A nanobody against a DUF2314 domain

The surface this nanobody covers on its target, a DUF2314 domain-containing protein from Bacteroidota, spans strands, loops and helices, mixing greasy side chains with polar and acidic ones. All structures and binding outcomes here are computed, and none has been measured.

Target: MKYILSILSFILTLSCNTKKIERENEPDIYNVESSDIEMNEAIKKAQKTLDSFEIAIQNNSRVFKFFGLKKRFEENGNIEHIWIGNIINSNGKFYGIVDNLPEKITNVKLGDTVEINKNEISDWMYVKNSKLHGGYTIRLLVKRMSESERQDFEKNSDIKL

Starting binder: DVQLVESGGGLVHPGGSLRLSCAASGRTSSIKAMGWFRQAPGKDREFVAAIYWSVDYTYYADSVQGRFTISRDNDKNSVYLQMNSLKPEDTAVYYCAAKLLNLPFTSASSYAYWGRGTQVTVSS

Folding the sequences together gives this model.
Amino acid sequence: MKYILSILSFILTLSCNTKKIERENEPDIYNVESSDIEMNEAIKKAQKTLDSFEIAIQNNSRVFKFFGLKKRFEENGNIEHIWIGNIINSNGKFYGIVDNLPEKITNVKLGDTVEINKNEISDWMYVKNSKLHGGYTIRLLVKRMSESERQDFEKNSDIKL
Amino acid sequence: DVQLVESGGGLVHPGGSLRLSCAASGRTSSIKAMGWFRQAPGKDREFVAAIYWSVDYTYYADSVQGRFTISRDNDKNSVYLQMNSLKPEDTAVYYCAAKLLNLPFTSASSYAYWGRGTQVTVSS
């Protein structure tokens, strides 16, 4: 018996809430994320470290590749976190282009320009010298891949985590 | 393990057309999207076009919008890039890539598998 889980099932815990919708498909992943302690901690770490993204994008040069922000969207009780690329900072606000296909919400489409408020950001990333900076939710997803998929990602990816 | 093999590159005059193909083999059931990137000499690899595997959603770089068309054939585990009205600035090695996670669609860092590339040269 693994009771670490039981104990932490304190009324509020984690593993208990994994009932479960363990899923390979996108919609179920979002539902698991809202009860997913590890994902919530990754999001909090991204939020606490957002200044690193802000500094990097202000000092952008040829060694920086792809700046991305993950924005929380909400529509009729559905919550979806979607990566936004082509980020610009204008008058203290971020803008960018929706860079993933929405799966649950319908009020945005891939390719749309959106405004991003800091309180809506659930992850950030940029690549410098082939190394991923930020991407805390990405790192968690890679960790959760099957062993063979993770080894393939790490071996074949154009970036280092 | 997924293997990607590109074909269809070559030499063509400006205004001409080429059709690239990319066949995926191996454990392809985890693929979320496939796309094409290109790299000209002395430049960074750049996004060209991508298509979602489960739905007909496509996205194109501005520089190729209206000239290139990406398509897929899930039964053959293949993706295609029809390139029309080719220009000298389209000269590059074209790489097929496959994405396993819901990561930024246009970032090369999102793609876990890559082909070896196929040369496209547009010259008079």

Numbering runs sequentially along each chain. Mutated residues are the binder's, and the partners they touch are the target's. Each variant is built on and compared with the incumbent, the best design so far.

Q: Does the predicted grip strengthen or weaken with proline in place of Val55, which grazes target Leu101 from CDR2, and alanine in place of Ser107, which rests on Phe66 from CDR3?

A: It strengthens, and both carry forward. Pro55 settles against Leu101, and Ala107 stays on Phe66. Closer nonpolar packing may explain the gain.

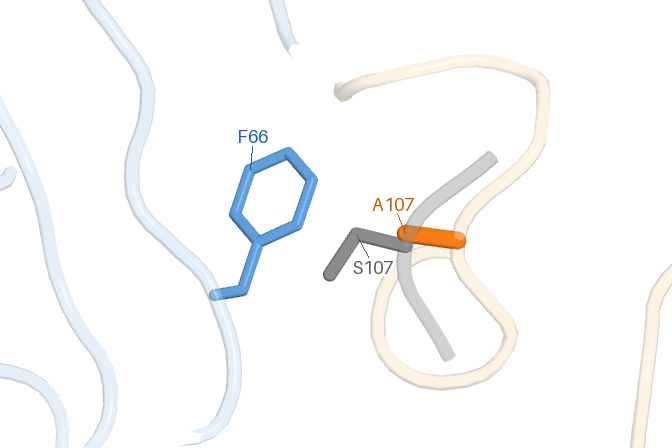
Alanine in place of Ser107 beside Phe66, with the old side chain gray, the new orange and the target blue. Throughout, dashed lines are the polar contacts of just the one model drawn; the description keeps to bonds found in a majority of the models.

Q: In CDR3, Pro104 lies against Phe66, Trp83 and Met125, and Ser109 against Ile159. Does phenylalanine in place of Pro104, with isoleucine in place of Ser109, hurt predicted binding?

A: No, it helps greatly, and both are kept. Phe104 adds Gly68 and Asp99 to its partners, while Ile109 adds Leu132 and Ile138. Together they probably bury more greasy surface.

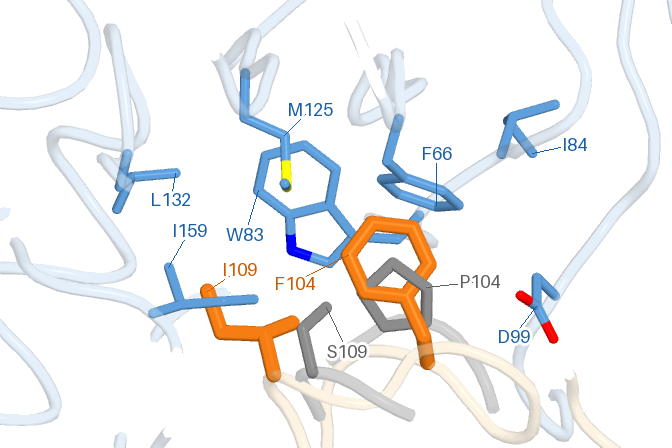
Phenylalanine in place of Pro104 and isoleucine in place of Ser109, with target Phe66, Trp83, Met125 and Ile159.

Q: Suppose we accept only predicted improvements. Does asparagine in place of Ser54, which has no steady partner, qualify alongside valine in place of Phe105, which touches Leu101 and Leu110 and bonds through its backbone to Asp99?

A: It qualifies; predicted binding rises, and both stay. Asn54 finds no partner, and Val105 keeps the backbone hydrogen bonds and Leu110. Valine's liking for an extended backbone may help, but the contacts show no clear cause.

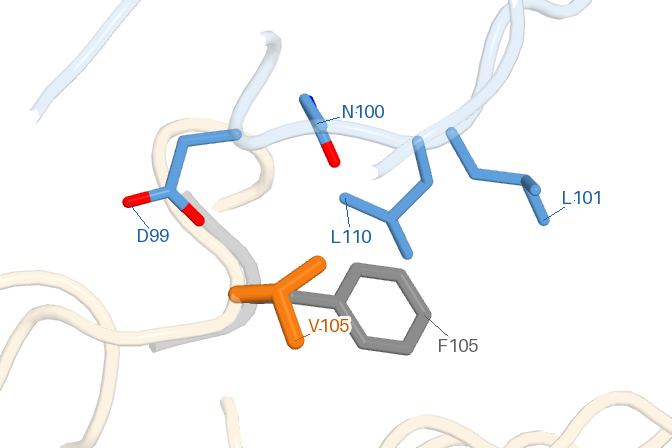
Valine in place of Phe105, with target Asp99, Leu101 and Leu110.

Q: Binder Trp53 and Ala108 lack steady partners, Asn102 hydrogen-bonds to Asn100 and Glu103, and Ala112 touches Phe153 and Asn156. Is binding favoured by arginine in place of Trp53, glutamate in place of both Asn102 and Ala108, and isoleucine in place of Ala112?

A: The prediction favours it, and this becomes the incumbent. Glu102 touches Leu141 and makes a backbone hydrogen bond to Trp83, while Ile112 also reaches Asp152 and Ser157. Arg53 stays unengaged, and Glu108 sits near the like-charged Asp158. The added packing may outweigh that repulsion.

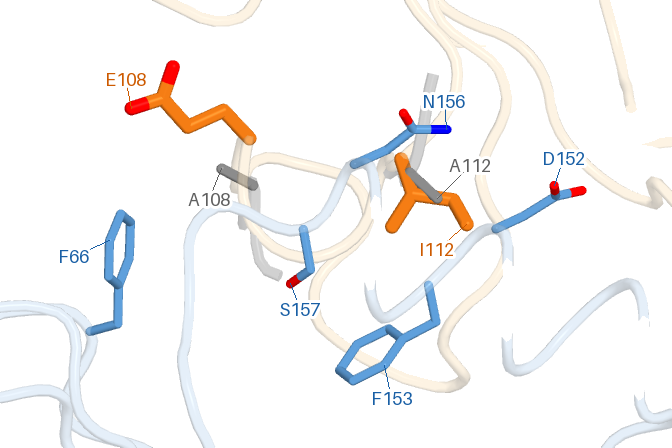
Isoleucine in place of Ala112 and glutamate in place of Ala108, with target Asp152, Phe153 and Ser157.

Q: How is predicted binding affected by leucine in place of both Tyr57, which covers target Leu101 and Leu110, and Ala107, which touches Phe66?

A: Negatively. Leu57 loses Leu110, and Leu107 gains no new partner. Binder Glu102 also loses Trp83 and Leu141, suggesting that CDR3 sits less well.

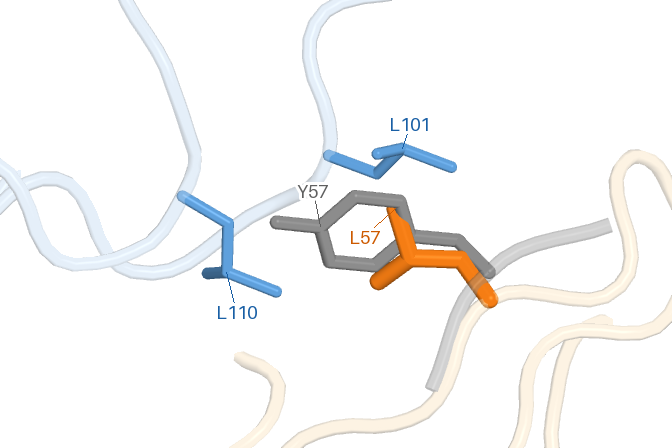
Leucine in place of Tyr57, with target Leu101 and Leu110.

Q: Binder Pro55 touches Leu101; Leu103 lies on Trp83, Met125 and Ile138; Phe104 covers the strands around Trp83; and Tyr113 hydrogen-bonds to Asp152. Does it help or hurt to put phenylalanine in place of Pro55 and Tyr113, glutamine in place of Leu103 and tyrosine in place of Phe104?

A: It hurts predicted binding. Phe55 adds Glu103 and Tyr104 bonds to the backbone of Ile84, but neither Gln103 nor Tyr104 touches Met125. Phe113 lacks the hydroxyl for Asp152. These losses may outweigh the gains.

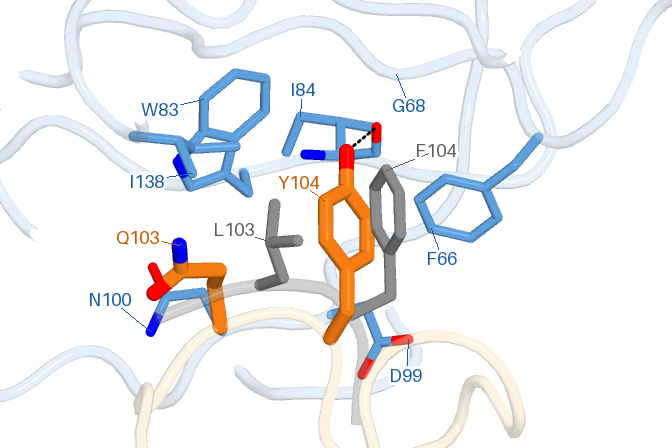
Tyrosine in place of Phe104 and glutamine in place of Leu103, with target Trp83, Ile84 and Ile138.

Q: What happens to the predicted grip with aspartate in place of Tyr59, which lies over Leu110 and Gly111, and glycine in place of Lys99, which hydrogen-bonds to Asn100?

A: It weakens sharply. Asp59 retains only Leu110, Gly99 has no steady partner, and binder Tyr52 loses its hydrogen bonds. A charge beside leucine and a floppier CDR3 could both contribute.

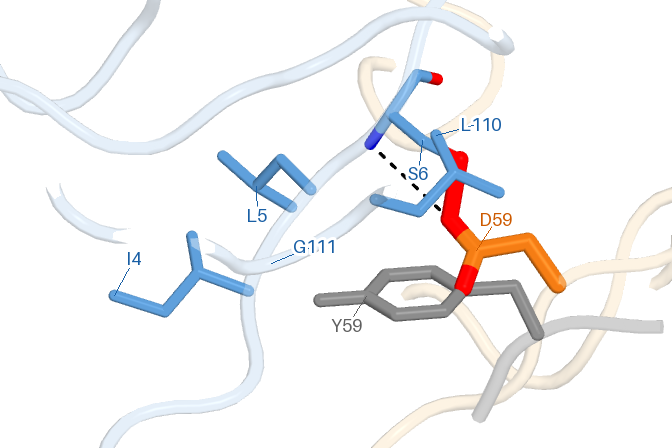
Aspartate in place of Tyr59, with target Leu110 and Gly111.

Q: Would isoleucine in place of both Tyr59, on Leu110 and Gly111, and Tyr113, bonded to Asp152, harm predicted binding?

A: Yes, it suffers. Ile59 loses Gly111, Ile113 hardly reaches Asp152, and binder Arg27 loses its salt bridge to that aspartate. Isoleucine cannot supply the lost hydrogen bond, a plausible cost.

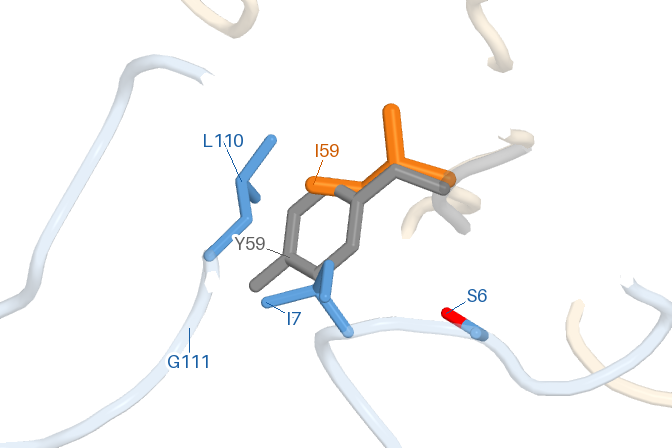
Isoleucine in place of Tyr59, with target Leu110 and Gly111.

Q: Binder Tyr57 covers Leu101 and Leu110, binder Leu101 touches Phe153, Glu102 meets Trp83 and Leu141, and Val105 meets Asp99 and Leu110. Do we earn an improvement with tryptophan in place of Tyr57, aspartate in place of Glu102, and alanine in place of Leu101 and Val105?

A: We don't; predicted binding falls steeply. Trp57 loses Leu110, Ala101 only brushes Met145, and Asp102 bonds to Asn100 but approaches the like-charged Glu103. Ala105 keeps its partners, so lost packing elsewhere may be responsible.

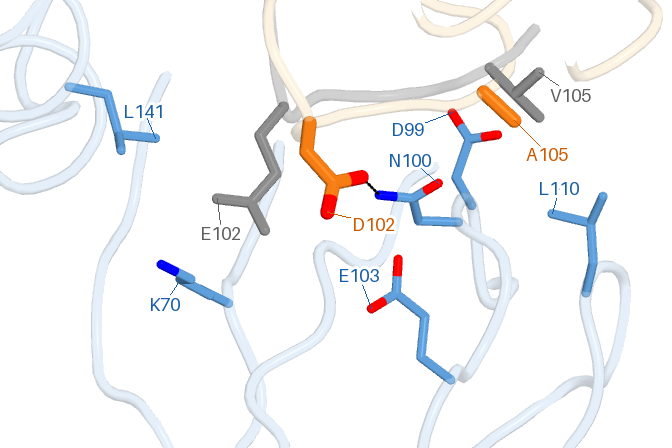
Alanine in place of Val105 and aspartate in place of Glu102, with target Asp99, Asn100, Glu103 and Leu110.

Q: Does the prediction favour glycine in place of Glu102, which meets Trp83 and Leu141, with glutamate in place of Ile109, which lies against Phe66 and Ile159?

A: It strongly disfavours the pair. The binder shifts, Gly102 merely grazes Asn100, and Glu109 loses Ile159. Charge probably suits this greasy patch poorly, and glycine may loosen the loop.

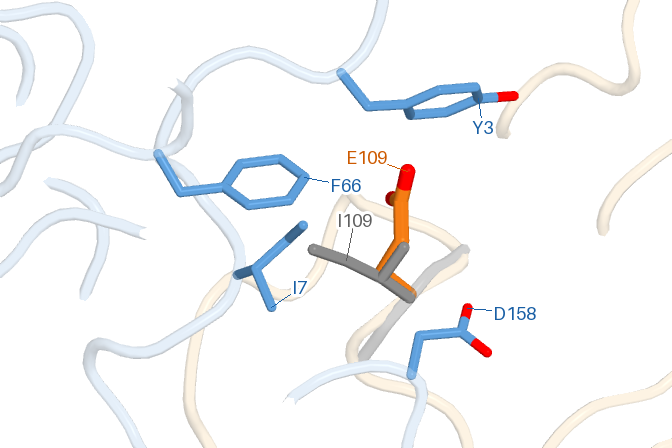
Glutamate in place of Ile109, with the old binder laid onto the new pose and target Phe66 and Asp158.

Q: How does predicted binding respond to tyrosine in place of Val105, beside Asp99 and Leu110, and histidine in place of Tyr113, bonded to Asp152?

A: Very negatively. Tyr105 adds target Asn100 and Leu101, but the binder shifts and His113 touches Asp152 without a hydrogen bond. New contacts may not repay a disturbed fit.

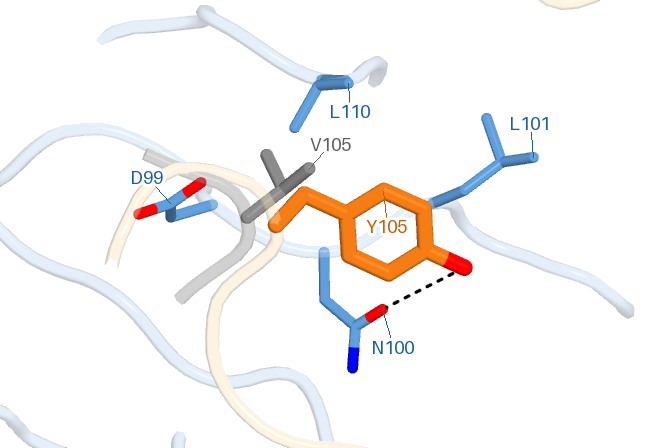
Tyrosine in place of Val105, with target Asp99, Asn100, Leu101 and Leu110.

Q: In CDR1, Arg27 bonds to Ser148 and Asp152; Leu103 and Phe104 cover Trp83 and Met125; Ile109 meets Phe66 and Ile159. How would you rate glycine in place of Arg27, alanine in place of Leu103, tyrosine in place of Phe104 and aspartate in place of Ile109?

A: They hurt predicted binding badly. No reliable arrangement of the complex emerges, so new contacts cannot be read. Giving up a salt bridge and greasy packing together may be too much.

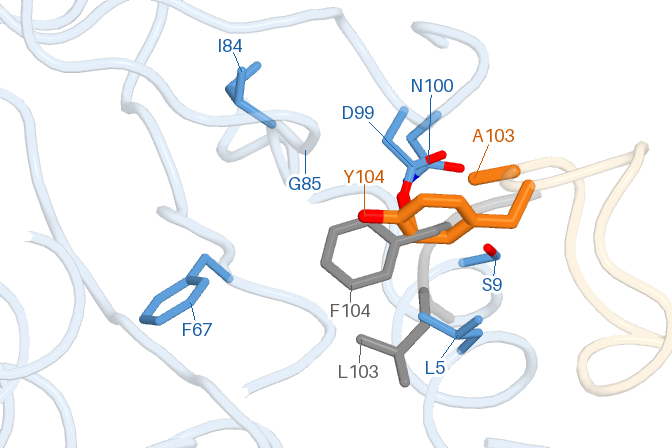
Tyrosine in place of Phe104 and alanine in place of Leu103, with target Ile84, Gly85 and Asp99 in an uncertain pose.

Q: Is the predicted grip tighter or looser with serine in place of Tyr59, over Leu110 and Gly111, and leucine in place of Tyr113, bonded to Asp152?

A: Looser. Ser59 scarcely reaches Leu110, Leu113 touches Asp152 without bonding, and binder Arg27 loses its salt bridge. Weaker polar attachment to Asp152 is again a possible cause.

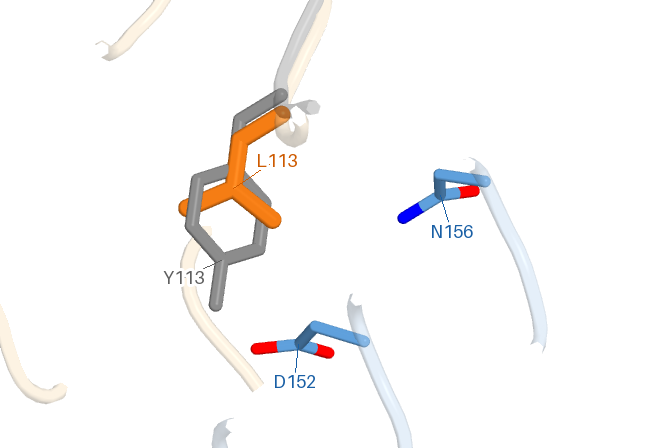
Leucine in place of Tyr113, with target Asp152 and Asn156.

Q: Is there a predicted cost to tyrosine in place of Leu100, which rests on Met145, and arginine in place of Tyr113, bonded to Asp152?

A: Yes, binding is expected to suffer. Tyr100 leaves Met145 and only skims Glu149. Arg113 forms a salt bridge to Asp152, but binder Arg27 loses its own, so packing seems to be sacrificed for a mere exchange of partners.

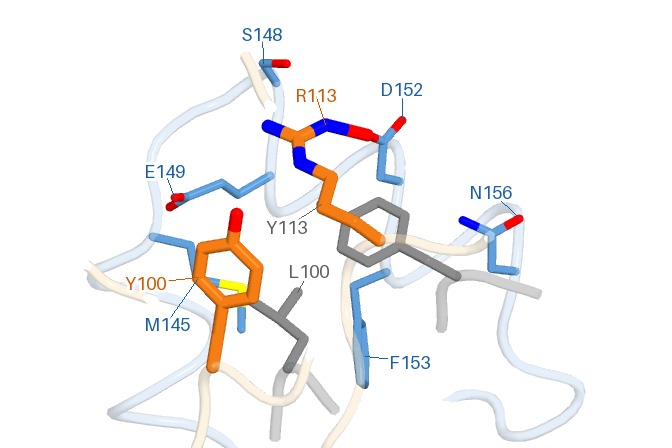
Arginine in place of Tyr113 and tyrosine in place of Leu100, with target Met145, Glu149 and Asp152.

Q: Binder Glu102, Leu103 and Phe104 surround Trp83, while Ile112 lies on Asp152, Phe153 and Ser157. Does asparagine in place of Glu102, serine in place of Leu103, proline in place of Phe104 and alanine in place of Ile112 count as an improvement?

A: It doesn't; predicted binding is about flat, and the incumbent stays. Asn102 bonds to Asn100, Ser103 keeps Ile138, Pro104 still covers Trp83 and Met125, and Ala112 keeps Phe153. Regained salt bridges, binder Asp44 to Lys65 and Arg45 to Asp158, may offset the thinner packing.

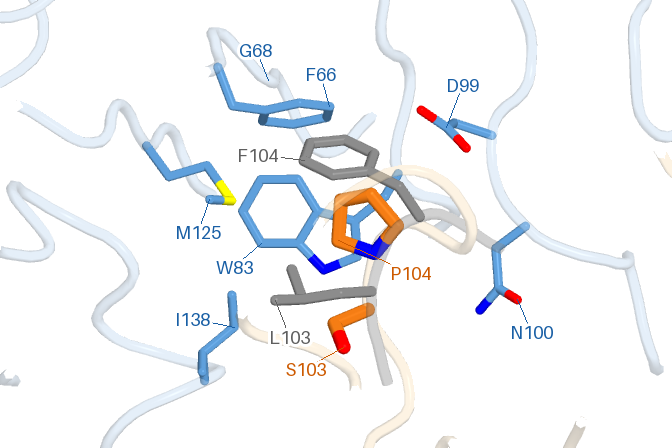
Proline in place of Phe104 and serine in place of Leu103, with target Trp83, Met125 and Ile138.

Q: Binder Tyr52 bonds to Asn100 and Leu101, Tyr59 and Val105 touch Leu110, and Leu103 meets Trp83, Met125 and Ile138. Does the prediction favour lysine in place of Tyr52, glycine in place of Tyr59, valine in place of Leu103 and isoleucine in place of Val105?

A: It neither favours nor disfavours them, so none is kept. Gly59 has little contact and Val103 retains only Trp83, while Ile105 preserves the backbone bonds to Asp99. A new salt bridge from Lys52 to target Glu103 may compensate.

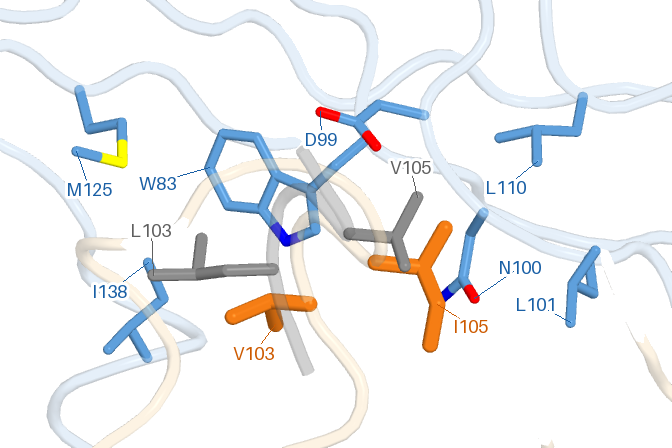
Isoleucine in place of Val105 and valine in place of Leu103, with target Trp83, Asp99 and Leu110.

Q: How does predicted binding fare with arginine in place of Val105, backbone-bonded to Asp99, and valine in place of Ile109, against Phe66 and Ile159?

A: Much worse. Val109 keeps its partners, but the binder shifts and Arg105 lies toward Phe67 and Trp83. A salt bridge to Asp99 replaces the backbone pairing, probably a poor trade.

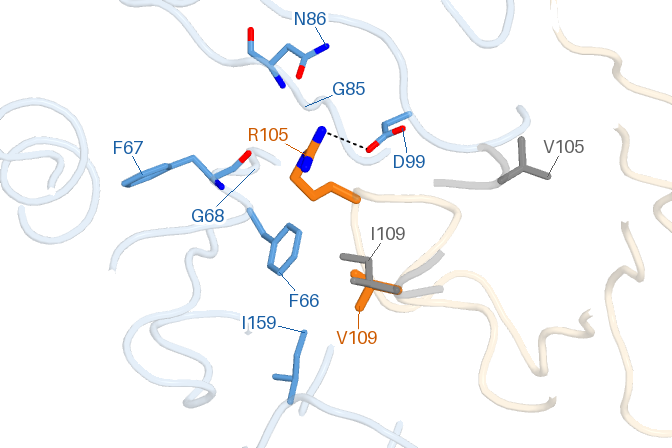
Arginine in place of Val105 and valine in place of Ile109, with the old binder laid onto the new pose and target Phe67 and Asp99.

The best design is the fourth variant, which accumulates the mutations of the first four. It has a confidently modelled interface and is predicted to bind far better than the start.

Final binder: DVQLVESGGGLVHPGGSLRLSCAASGRTSSIKAMGWFRQAPGKDREFVAAIYRNPDYTYYADSVQGRFTISRDNDKNSVYLQMNSLKPEDTAVYYCAAKLLELFVTAEISYIYWGRGTQVTVSS

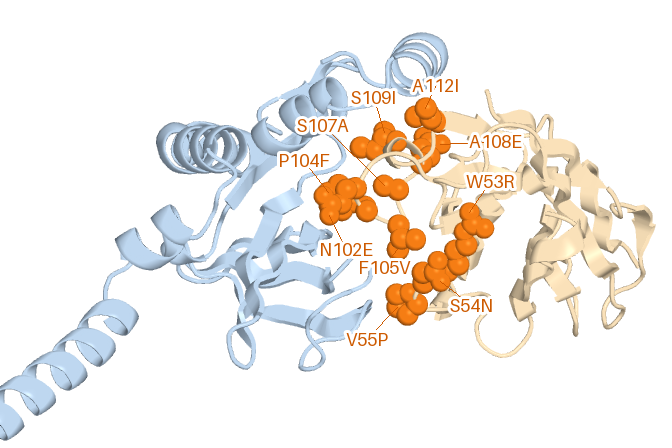
The final complex, with the target pale blue, the binder pale orange and side chains changed from the start as orange spheres.

What does this target want? Mutations always came in groups, so individual credit is an inference. The predictions favour a CDR3 whose backbone pairs with target Asp99, with valine or isoleucine at binder position 105. They favour nonpolar side chains at binder 104, over target Trp83 and Met125, where proline can also serve, and isoleucine at 109, against Phe66 and Ile159. Binder Tyr113 and Arg27 supply polar partners for target Asp152, and every variant replacing Tyr113 is predicted to bind worse.

In CDR2, the predictions favour Pro55 and Tyr57 against target Leu101. Binder positions 59, 103 and 112 add packing but can shrink when other contacts appear. Avoid acidic residues at binder 109, tyrosine or arginine at 105, and glycine at 99 or 102, all of which occur only in variants with steep predicted losses.